# Minibinder replacements against D,D-heptose 1,7-bisphosphate phosphatase

The target is D,D-heptose 1,7-bisphosphate phosphatase: MRKAVFLDRDGVINENVDDLISPDQFRMFPEAPKAILSLHEAGYLIIVVTNQPSIAKGFCTMDDIKRIHKKMEKELLREGARVDAIYVCPHHPEKGHSGEIKELKIDCDCRKPKPGLLLGAMREHDIDPKKSYMVGDSLSDIAAGKEAGCVTILLKKGGGAKTVHKKMTIHMPDFTVHDLTEAASVILKKSS

The starting binder is: MTRHYERRLTVEGELAPVDIEVTPIDPGRPNPRQRLDLRVTLDGRVHDFEETADNMQQVEDFIN

Computed backbone of the complex, before any changes:
């Protein structure tokens, strides 16, 4: 079975923006490429798991999200880094947004704090959760990682810009660090 | 504008005391987004978290 580092996108790889819907709004943290490269060189699969409710709200399309992710991958590649897969939840359970996409306004199994994106990736890539990490900037990331059986790392740099959920159990992170450089150090120290 | 709540929320499957400070992010807008500062006390230790909500209804749904 493989080992992986699951990464939230917003607040972990890039700066939080209120509805990041265009590549022009995407600003990668300068430490992210080197941290990702070091984890990949240590044998970890690098898998992005991200909630993108702006799709369900009608603020952008999946094609807009793909363009953002192409920019992210290009910027990572310039520094020798890459991610192995990207999983996106486009759903949002709350109705009432003007222009919303009704088929996506559901209470799905993939939107964090539920573990569906992580569990799906684990099946596709033969990943052992006990050898794997979830790195996020909010309690929903920690809950998803814990429910999937991963070691959890909370980043403070992102500032917790994610929306609270009415059914969310609070799970305590196994580690709390400032940024992705520190997260990579924790992961690499434990694996050596 | 900051509101203070004391609740017992599920933390690691058990009810634990959580102090919650709620501050509007854009207070001049109708129904503004809210910043939540959570202080969780577990086994005598204090843990601080920062989260957001889209509006006050989401705050109330989370804490009640």
């Amino acid at each position: 079975m493989r080992k992986a580092v699951f990464l939230d996108r917003d607040g972990v790889i890039n700066e939080n923006v209120d509805d990041l819907i265009s590549p022009d709004q995407f600003r990668m943290f300068p430490e992210a490429p080197k941290a990702i490269l070091s984890l990949h060189e240590a044998g970890y699969l690098i898998i992005v798991v991200t909630n993108q409710p702006s799709i369900a709200k009608g603020f952008c399309t999946m094609d807009d999200i793909k363009r953002i992710h192409k920019k992210m991958e290009k910027e990572l590649l310039r520094e020798g880094a890459r991610v192995d897969a990207i999983y996106v939840c486009p759903h949002h359970p709350e109705k009432g947004h003007s222009g919303e996409i009704k088929e996506l306004k559901i209470d799905c199994d993939c939107r964090k704090p539920k573990p569906g994106l992580l569990l799906g990736a684990m099946r596709e890539h033969d990943i052992d959760p006990k050898k794997s990490y979830m790195v996020g900037d909010s309690l929903s990331d920690i809950a998803a990682g814990k429910e999937a059986g991963c070691v959890t790392i909370l980043l403070k740099k992102g500032g917790g810009a994610k929306t609270v959920h009415k059914k969310m159990t609070i799970h305590m992170p196994d580690f709390t660090v400032h940024d992705l450089t520190e997260a990579a150090s924790v992961i690499l120290k434990k694996s050596s | 504008m900051t509101r203070h709540y004391e609740r017992r929320l599920t933390v690691e499957g058990e009810l634990a005391p959580v102090d919650i400070e709620v501050t509007p992010i854009d207070p001049g807008r109708p129904n503004p987004r809210q910043r939540l500062d959570l202080r969780v006390t577990l086994d005598g230790r204090v843990h601080d978290f920062e989260e957001t909500a889209d509006n006050m209804q989401q705050v109330e749904d989370f804490i009640n």

Every structure and binding outcome here comes from computation, and none from experiment.

## Ala53 to Leu

Predicted binding is weaker for this mutant. On the binder's fourth strand, leucine leans against the target's Thr163 and Val164, which alanine only grazes. But the binder's neighboring Thr52 and Asp54 lose hydrogen bonds to those same residues, so the extra bulk probably nudges the strand out of place.

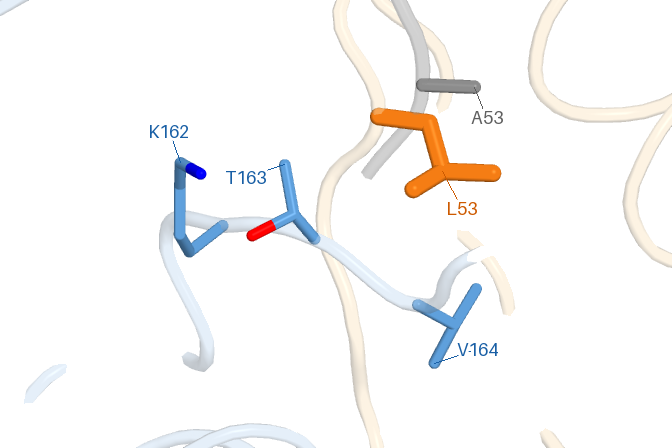
Ala53 to Leu beside the target's Thr163 and Val164, with the old side chain gray, the new one orange and target residues blue. Throughout, dashed lines are the polar contacts of just the one model drawn; only those that persist from model to model count as bonds in the text.

## Glu12 to Phe and Thr52 to Phe

This pair brings a large predicted loss. In the template, the binder's loop residue Glu12 hydrogen-bonds to the target's backbone at Ile170 and Met172, and Thr52 does so at Ala161, Lys162 and Val164. The mutant has no reliable pose, so we cannot tell which ring is responsible.

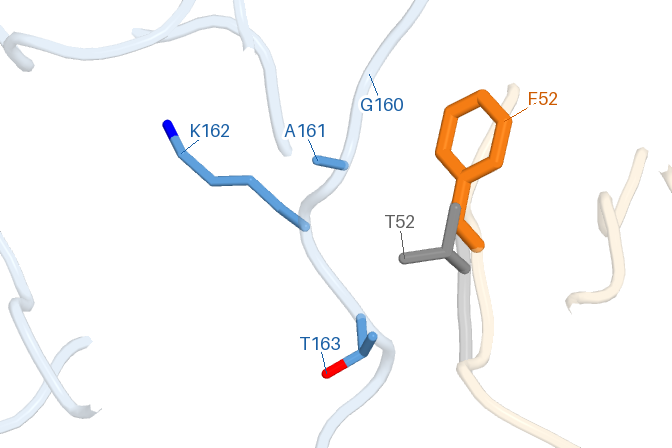
Thr52 to Phe, with target residues Gly160 through Thr163.

## Glu51 to Val and Thr52 to Ile

Predicted affinity falls. Valine still touches the target's Leu139 and Val164 but gives up glutamate's hydrogen bond to the Leu139 backbone. Isoleucine keeps the backbone pairing but lacks threonine's hydrogen-bonding hydroxyl. Losing these polar links may explain the result.

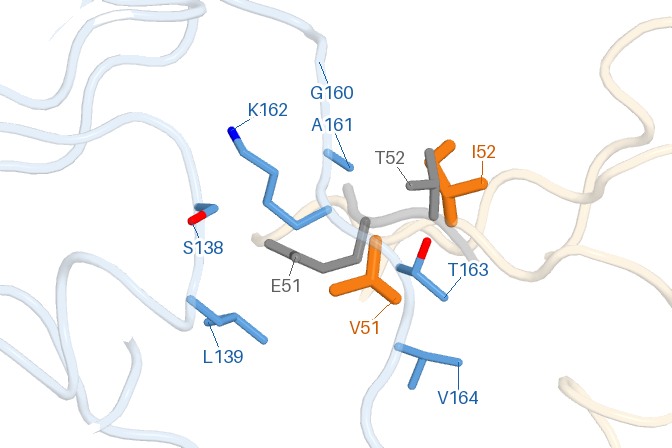
Glu51 to Val and Thr52 to Ile, near the target's Ser138, Leu139 and Gly160 through Val164.

## Leu42 to Ile and Phe49 to Leu

These replacements are predicted to destabilize the complex. The template's Leu42, on the third strand, only brushes the target, while its Phe49 nestles among the target's Leu139, Leu154, Met172 and Pro173. Leucine may underfill that hydrophobic patch, though the paired edits and an uncertain pose leave this open.

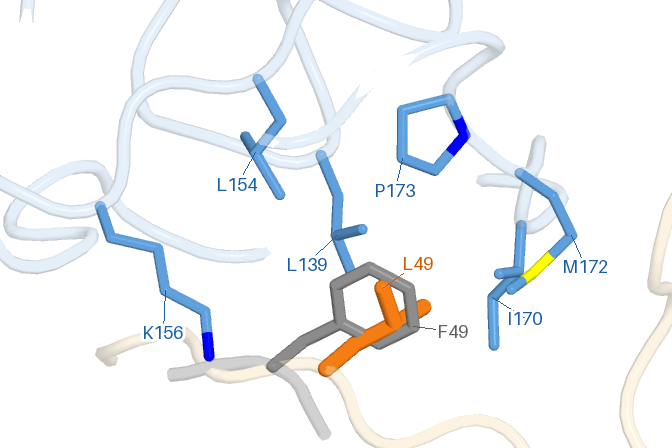
Phe49 to Leu among the target's Leu139, Leu154, Met172 and Pro173.

## Glu12 to Asp

Here we get a predicted gain, and the mutant becomes the template. Aspartate keeps the hydrogen bonds to the target's Ile170 and Met172 while dropping the contact with His171. The binder's Phe62 now reaches Ile170 too, suggesting that the shorter side chain lets the binder settle more snugly.

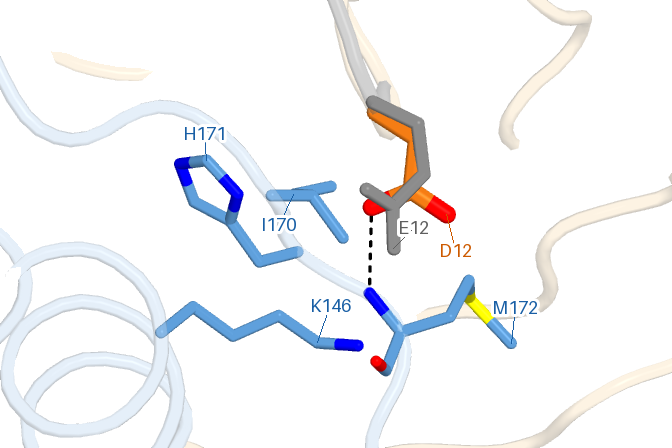
Glu12 to Asp beside the target's Ile170, His171 and Met172.

## Glu51 to Lys

Predicted affinity falls sharply, and no dependable pose emerges. The template's glutamate lies against the target's Ser138, Leu139 and Val164. It can accept a hydrogen bond from the Leu139 backbone, which lysine cannot, and neither can the valine tried earlier. This site probably favors an acceptor.

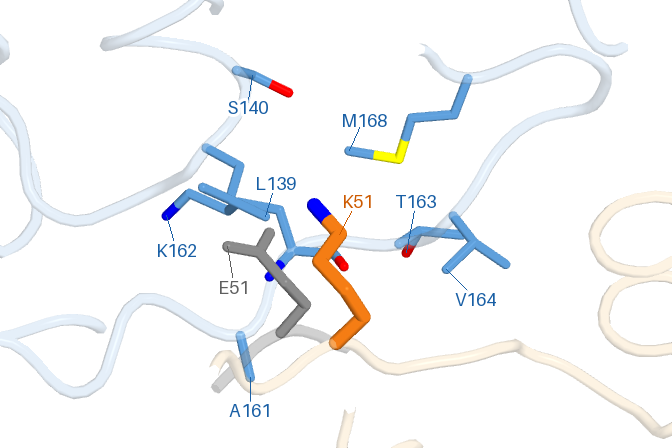
Glu51 to Lys, near the target's Leu139, Ser140 and Val164.

## Asp12 to Glu and Asp54 to Asn

The result is a predicted loss. Restoring glutamate undoes the earlier gain in packing between the binder's Phe62 and the target's Ile170. In the loop after the fourth strand, neutral asparagine forfeits aspartate's salt bridge to the target's Lys57 and its hydrogen bond to Thr163. Both replacements may contribute.

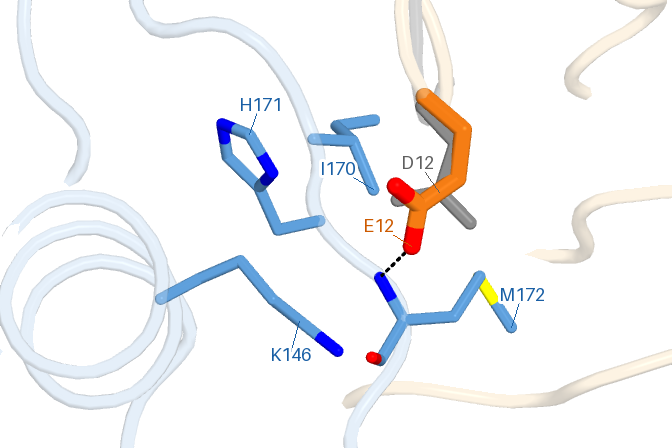
Asp12 to Glu beside the target's Ile170, His171 and Met172.

## Leu38 to Tyr and Asp61 to Glu

Predicted binding is much weaker. The template's Leu38, on the third strand, skims the target's Leu139 and Ile170, while its helical Asp61 rests on the target's Lys166, near the like-charged Glu94. Tyrosine might crowd the interface, but without a trustworthy pose the cause stays unknown.

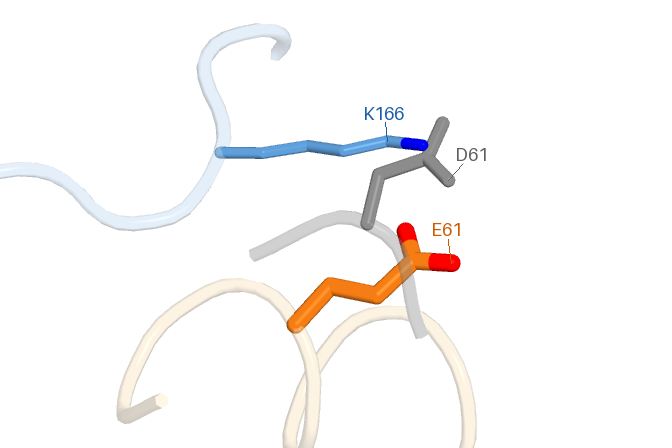
Asp61 to Glu beside the target's Lys166.

## Glu50 to Thr

Predicted affinity is essentially unchanged, and the template stays. On the fourth strand, threonine rests against the target's Gly159, where glutamate makes only glancing contact. That added touch brings no evident benefit.

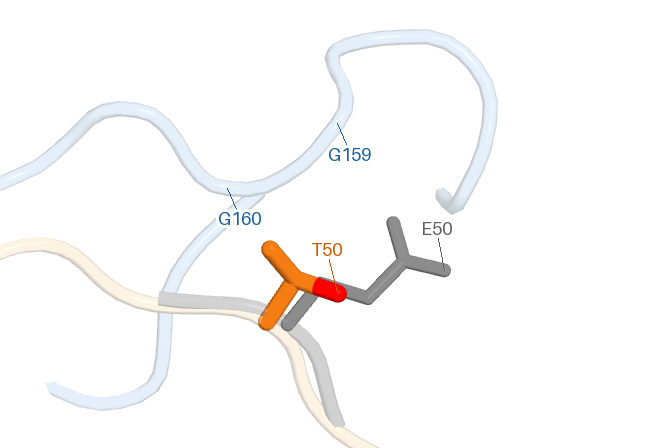
Glu50 to Thr beside the target's Gly159 and Gly160.

## Arg35 to His and Phe62 to Ile

This mutant shows a predicted loss. Binder position 35 hardly meets the target in either form. On the helix, isoleucine abandons phenylalanine's contacts with the target's Val164 and Ile170, instead touching Thr163 and pairing with the Met168 backbone. The binder's Glu51 and Thr52 also lose their hold on Val164, so the ring may help keep that target loop seated.

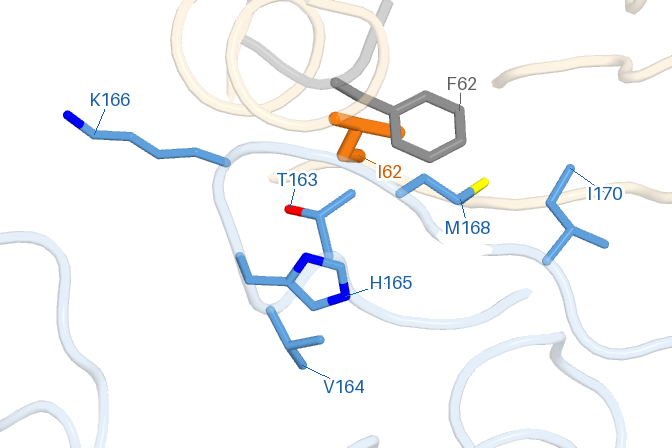
Phe62 to Ile, with the target's Thr163, Val164, Met168 and Ile170.

## Thr10 to Gln and Gln58 to Ala

Predicted binding holds about level, so we keep the template. On the first strand, glutamine preserves the backbone bond to the target's Ile170 but leaves Thr169. On the helix, alanine drops the hydrogen bond to the target's Glu94. Those contacts may be dispensable, or offset by a new hydrogen bond from the binder's Asp12 to the target's His171.

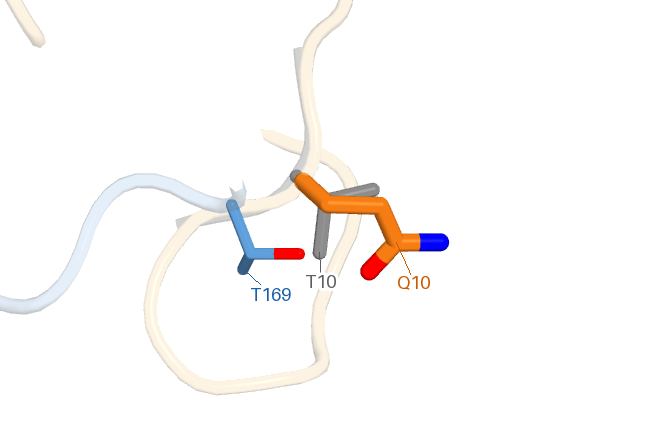
Thr10 to Gln beside the target's Thr169.

## Thr52 to Gln and Asp54 to Glu

Together these are predicted to stabilize the complex, and both enter the template. Glutamine retains backbone pairing with the target's Lys162 and Val164 but sheds threonine's other hydrogen bonds. Glutamate keeps the salt bridge to the target's Lys57, loses the bond to Thr163 and approaches the like-charged Glu94. These contacts do not explain the gain.

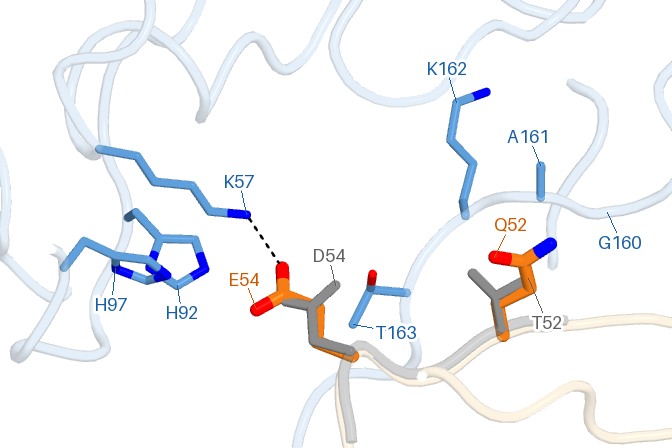
Thr52 to Gln and Asp54 to Glu, with the target's Lys57 and Gly160 through Thr163.

## Ile20 to Val and His47 to Gln

Predicted affinity rises, giving us a new template. Binder position 20 makes no lasting contact with the target either way. On the fourth strand, histidine touches only the target's Met172, whereas glutamine also meets Pro173 and hydrogen-bonds to Thr176. Its flexible amide plausibly suits this polar edge of the hydrophobic patch, although we have changed two things at once.

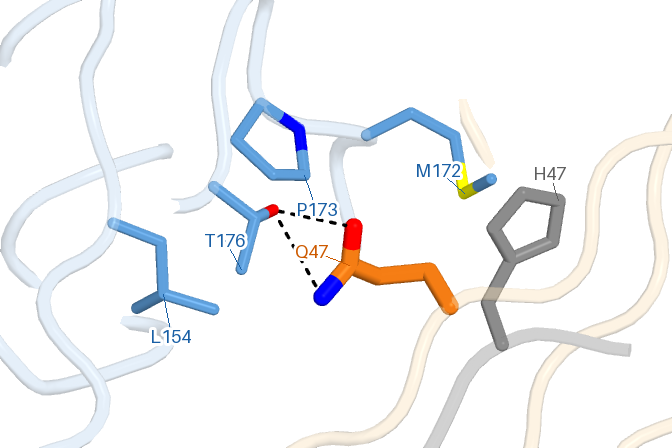
His47 to Gln, near the target's Met172, Pro173 and Thr176.

## Phe62 to Arg

This replacement is predicted to destabilize the complex. Arginine gains a salt bridge to the target's Glu94 and a hydrogen bond to the His165 backbone, but it leaves Leu139 and Ile170. The binder's Leu36 and Glu51 also lose touch with the target's Val164. The new polar bonds apparently cannot pay for the lost hydrophobic packing.

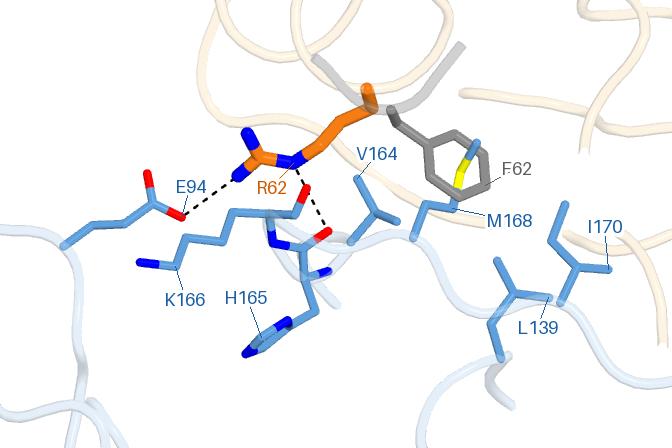
Phe62 to Arg, with the target's Glu94, Leu139, Val164, His165 and Ile170.

## Val11 to Glu and Gln52 to Phe

The predicted loss is large. Valine, on the first strand, sits against the target's Ile170 and Met172, but glutamate finds no steady partner, and the binder's adjacent Asp12 loses its bonds to Ile170 and His171. Phenylalanine keeps the backbone pairing while losing glutamine's bond to the target's Gly160. A charge facing the hydrophobic patch is a likely problem, though it is not tested alone.

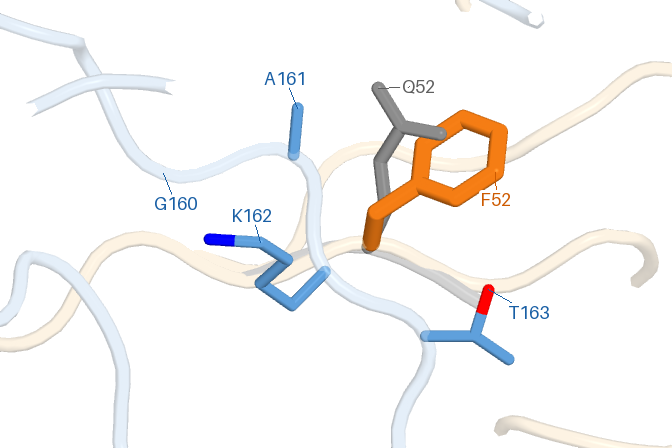
Gln52 to Phe, with target residues Gly160 through Thr163.

## Gln47 to His

Predicted binding weakens. Histidine keeps the target's Met172 but loses Pro173 and the hydrogen bond to Thr176, and the binder's Asp12 lets go of the target's His171. Because the binder still carries Val20, this reversal supports Gln47 as a source of the earlier gain.

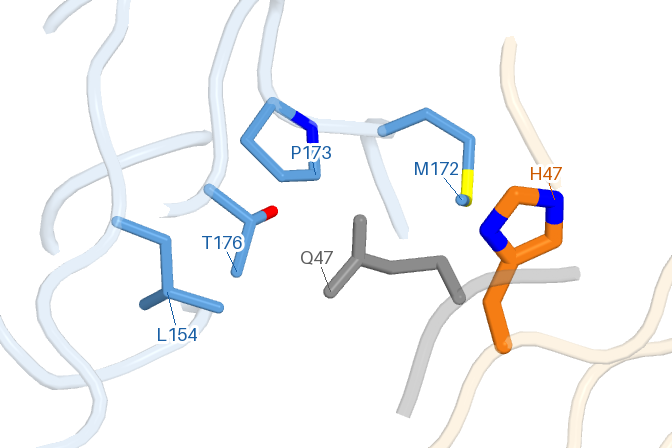
Gln47 to His, near the target's Met172, Pro173 and Thr176.

## Val11 to Thr and Arg45 to Met

Predicted affinity drops steeply. Threonine is about valine's size but polar, and it slips off the target's Ile170 and Met172. On the fourth strand, methionine loses arginine's hydrogen bond to the target's Pro173 backbone and scarcely reaches Met172. The binder's Leu38 and Glu50 lose contacts too, suggesting a broader shift that either replacement could cause.

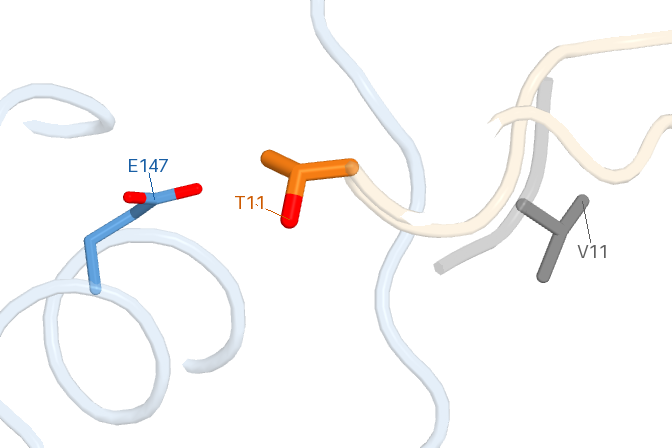
Val11 to Thr near the target's Glu147, with the old binder laid onto the new pose.

## What this target wants from a binder

The best design carries Glu12 to Asp, Ile20 to Val, His47 to Gln, Thr52 to Gln and Asp54 to Glu. Its modelled interface is confident, and its predicted binding is much stronger than at the start.

Its sequence is: MTRHYERRLTVDGELAPVDVEVTPIDPGRPNPRQRLDLRVTLDGRVQDFEEQAENMQQVEDFIN

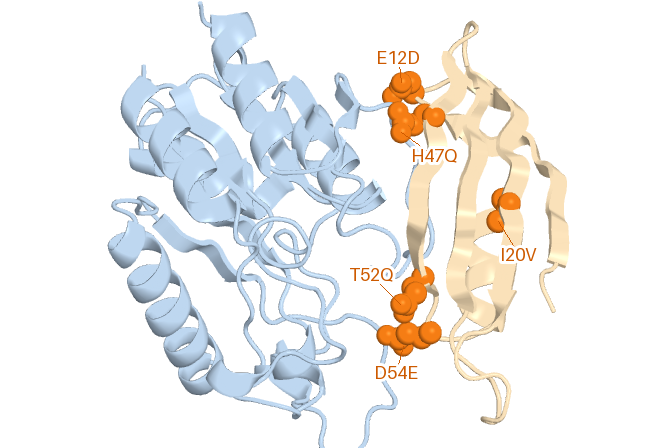
The final complex, with the target pale blue, the binder pale orange and side chains that differ from the start as orange spheres.

The predictions favor hydrophobic cover for the target's Leu139, Leu154, Val164, Ile170 and Met172. The binder supplies it with a small nonpolar Val11 and aromatic Phe49 and Phe62, although only position 62 is tested alone. Backbone hydrogen bonds join binder positions 50 and 52 to the target's Gly160 through Val164 loop, and position 12 to its Ile170.

Around that core, the predictions favor a short aspartate at binder position 12, glutamine at 47 to reach the target's Thr176, and glutamate at 51 to meet its Leu139 backbone. With less certainty, they favor glutamine at 52 together with an acid at 54 facing the target's Lys57.

They argue against extra bulk at binder position 53, a positive charge at 51 or 62 and, from paired replacements, polarity at 11 or a ring at 52. A new contact is a poor trade when it dislodges the packing and backbone bonds already there.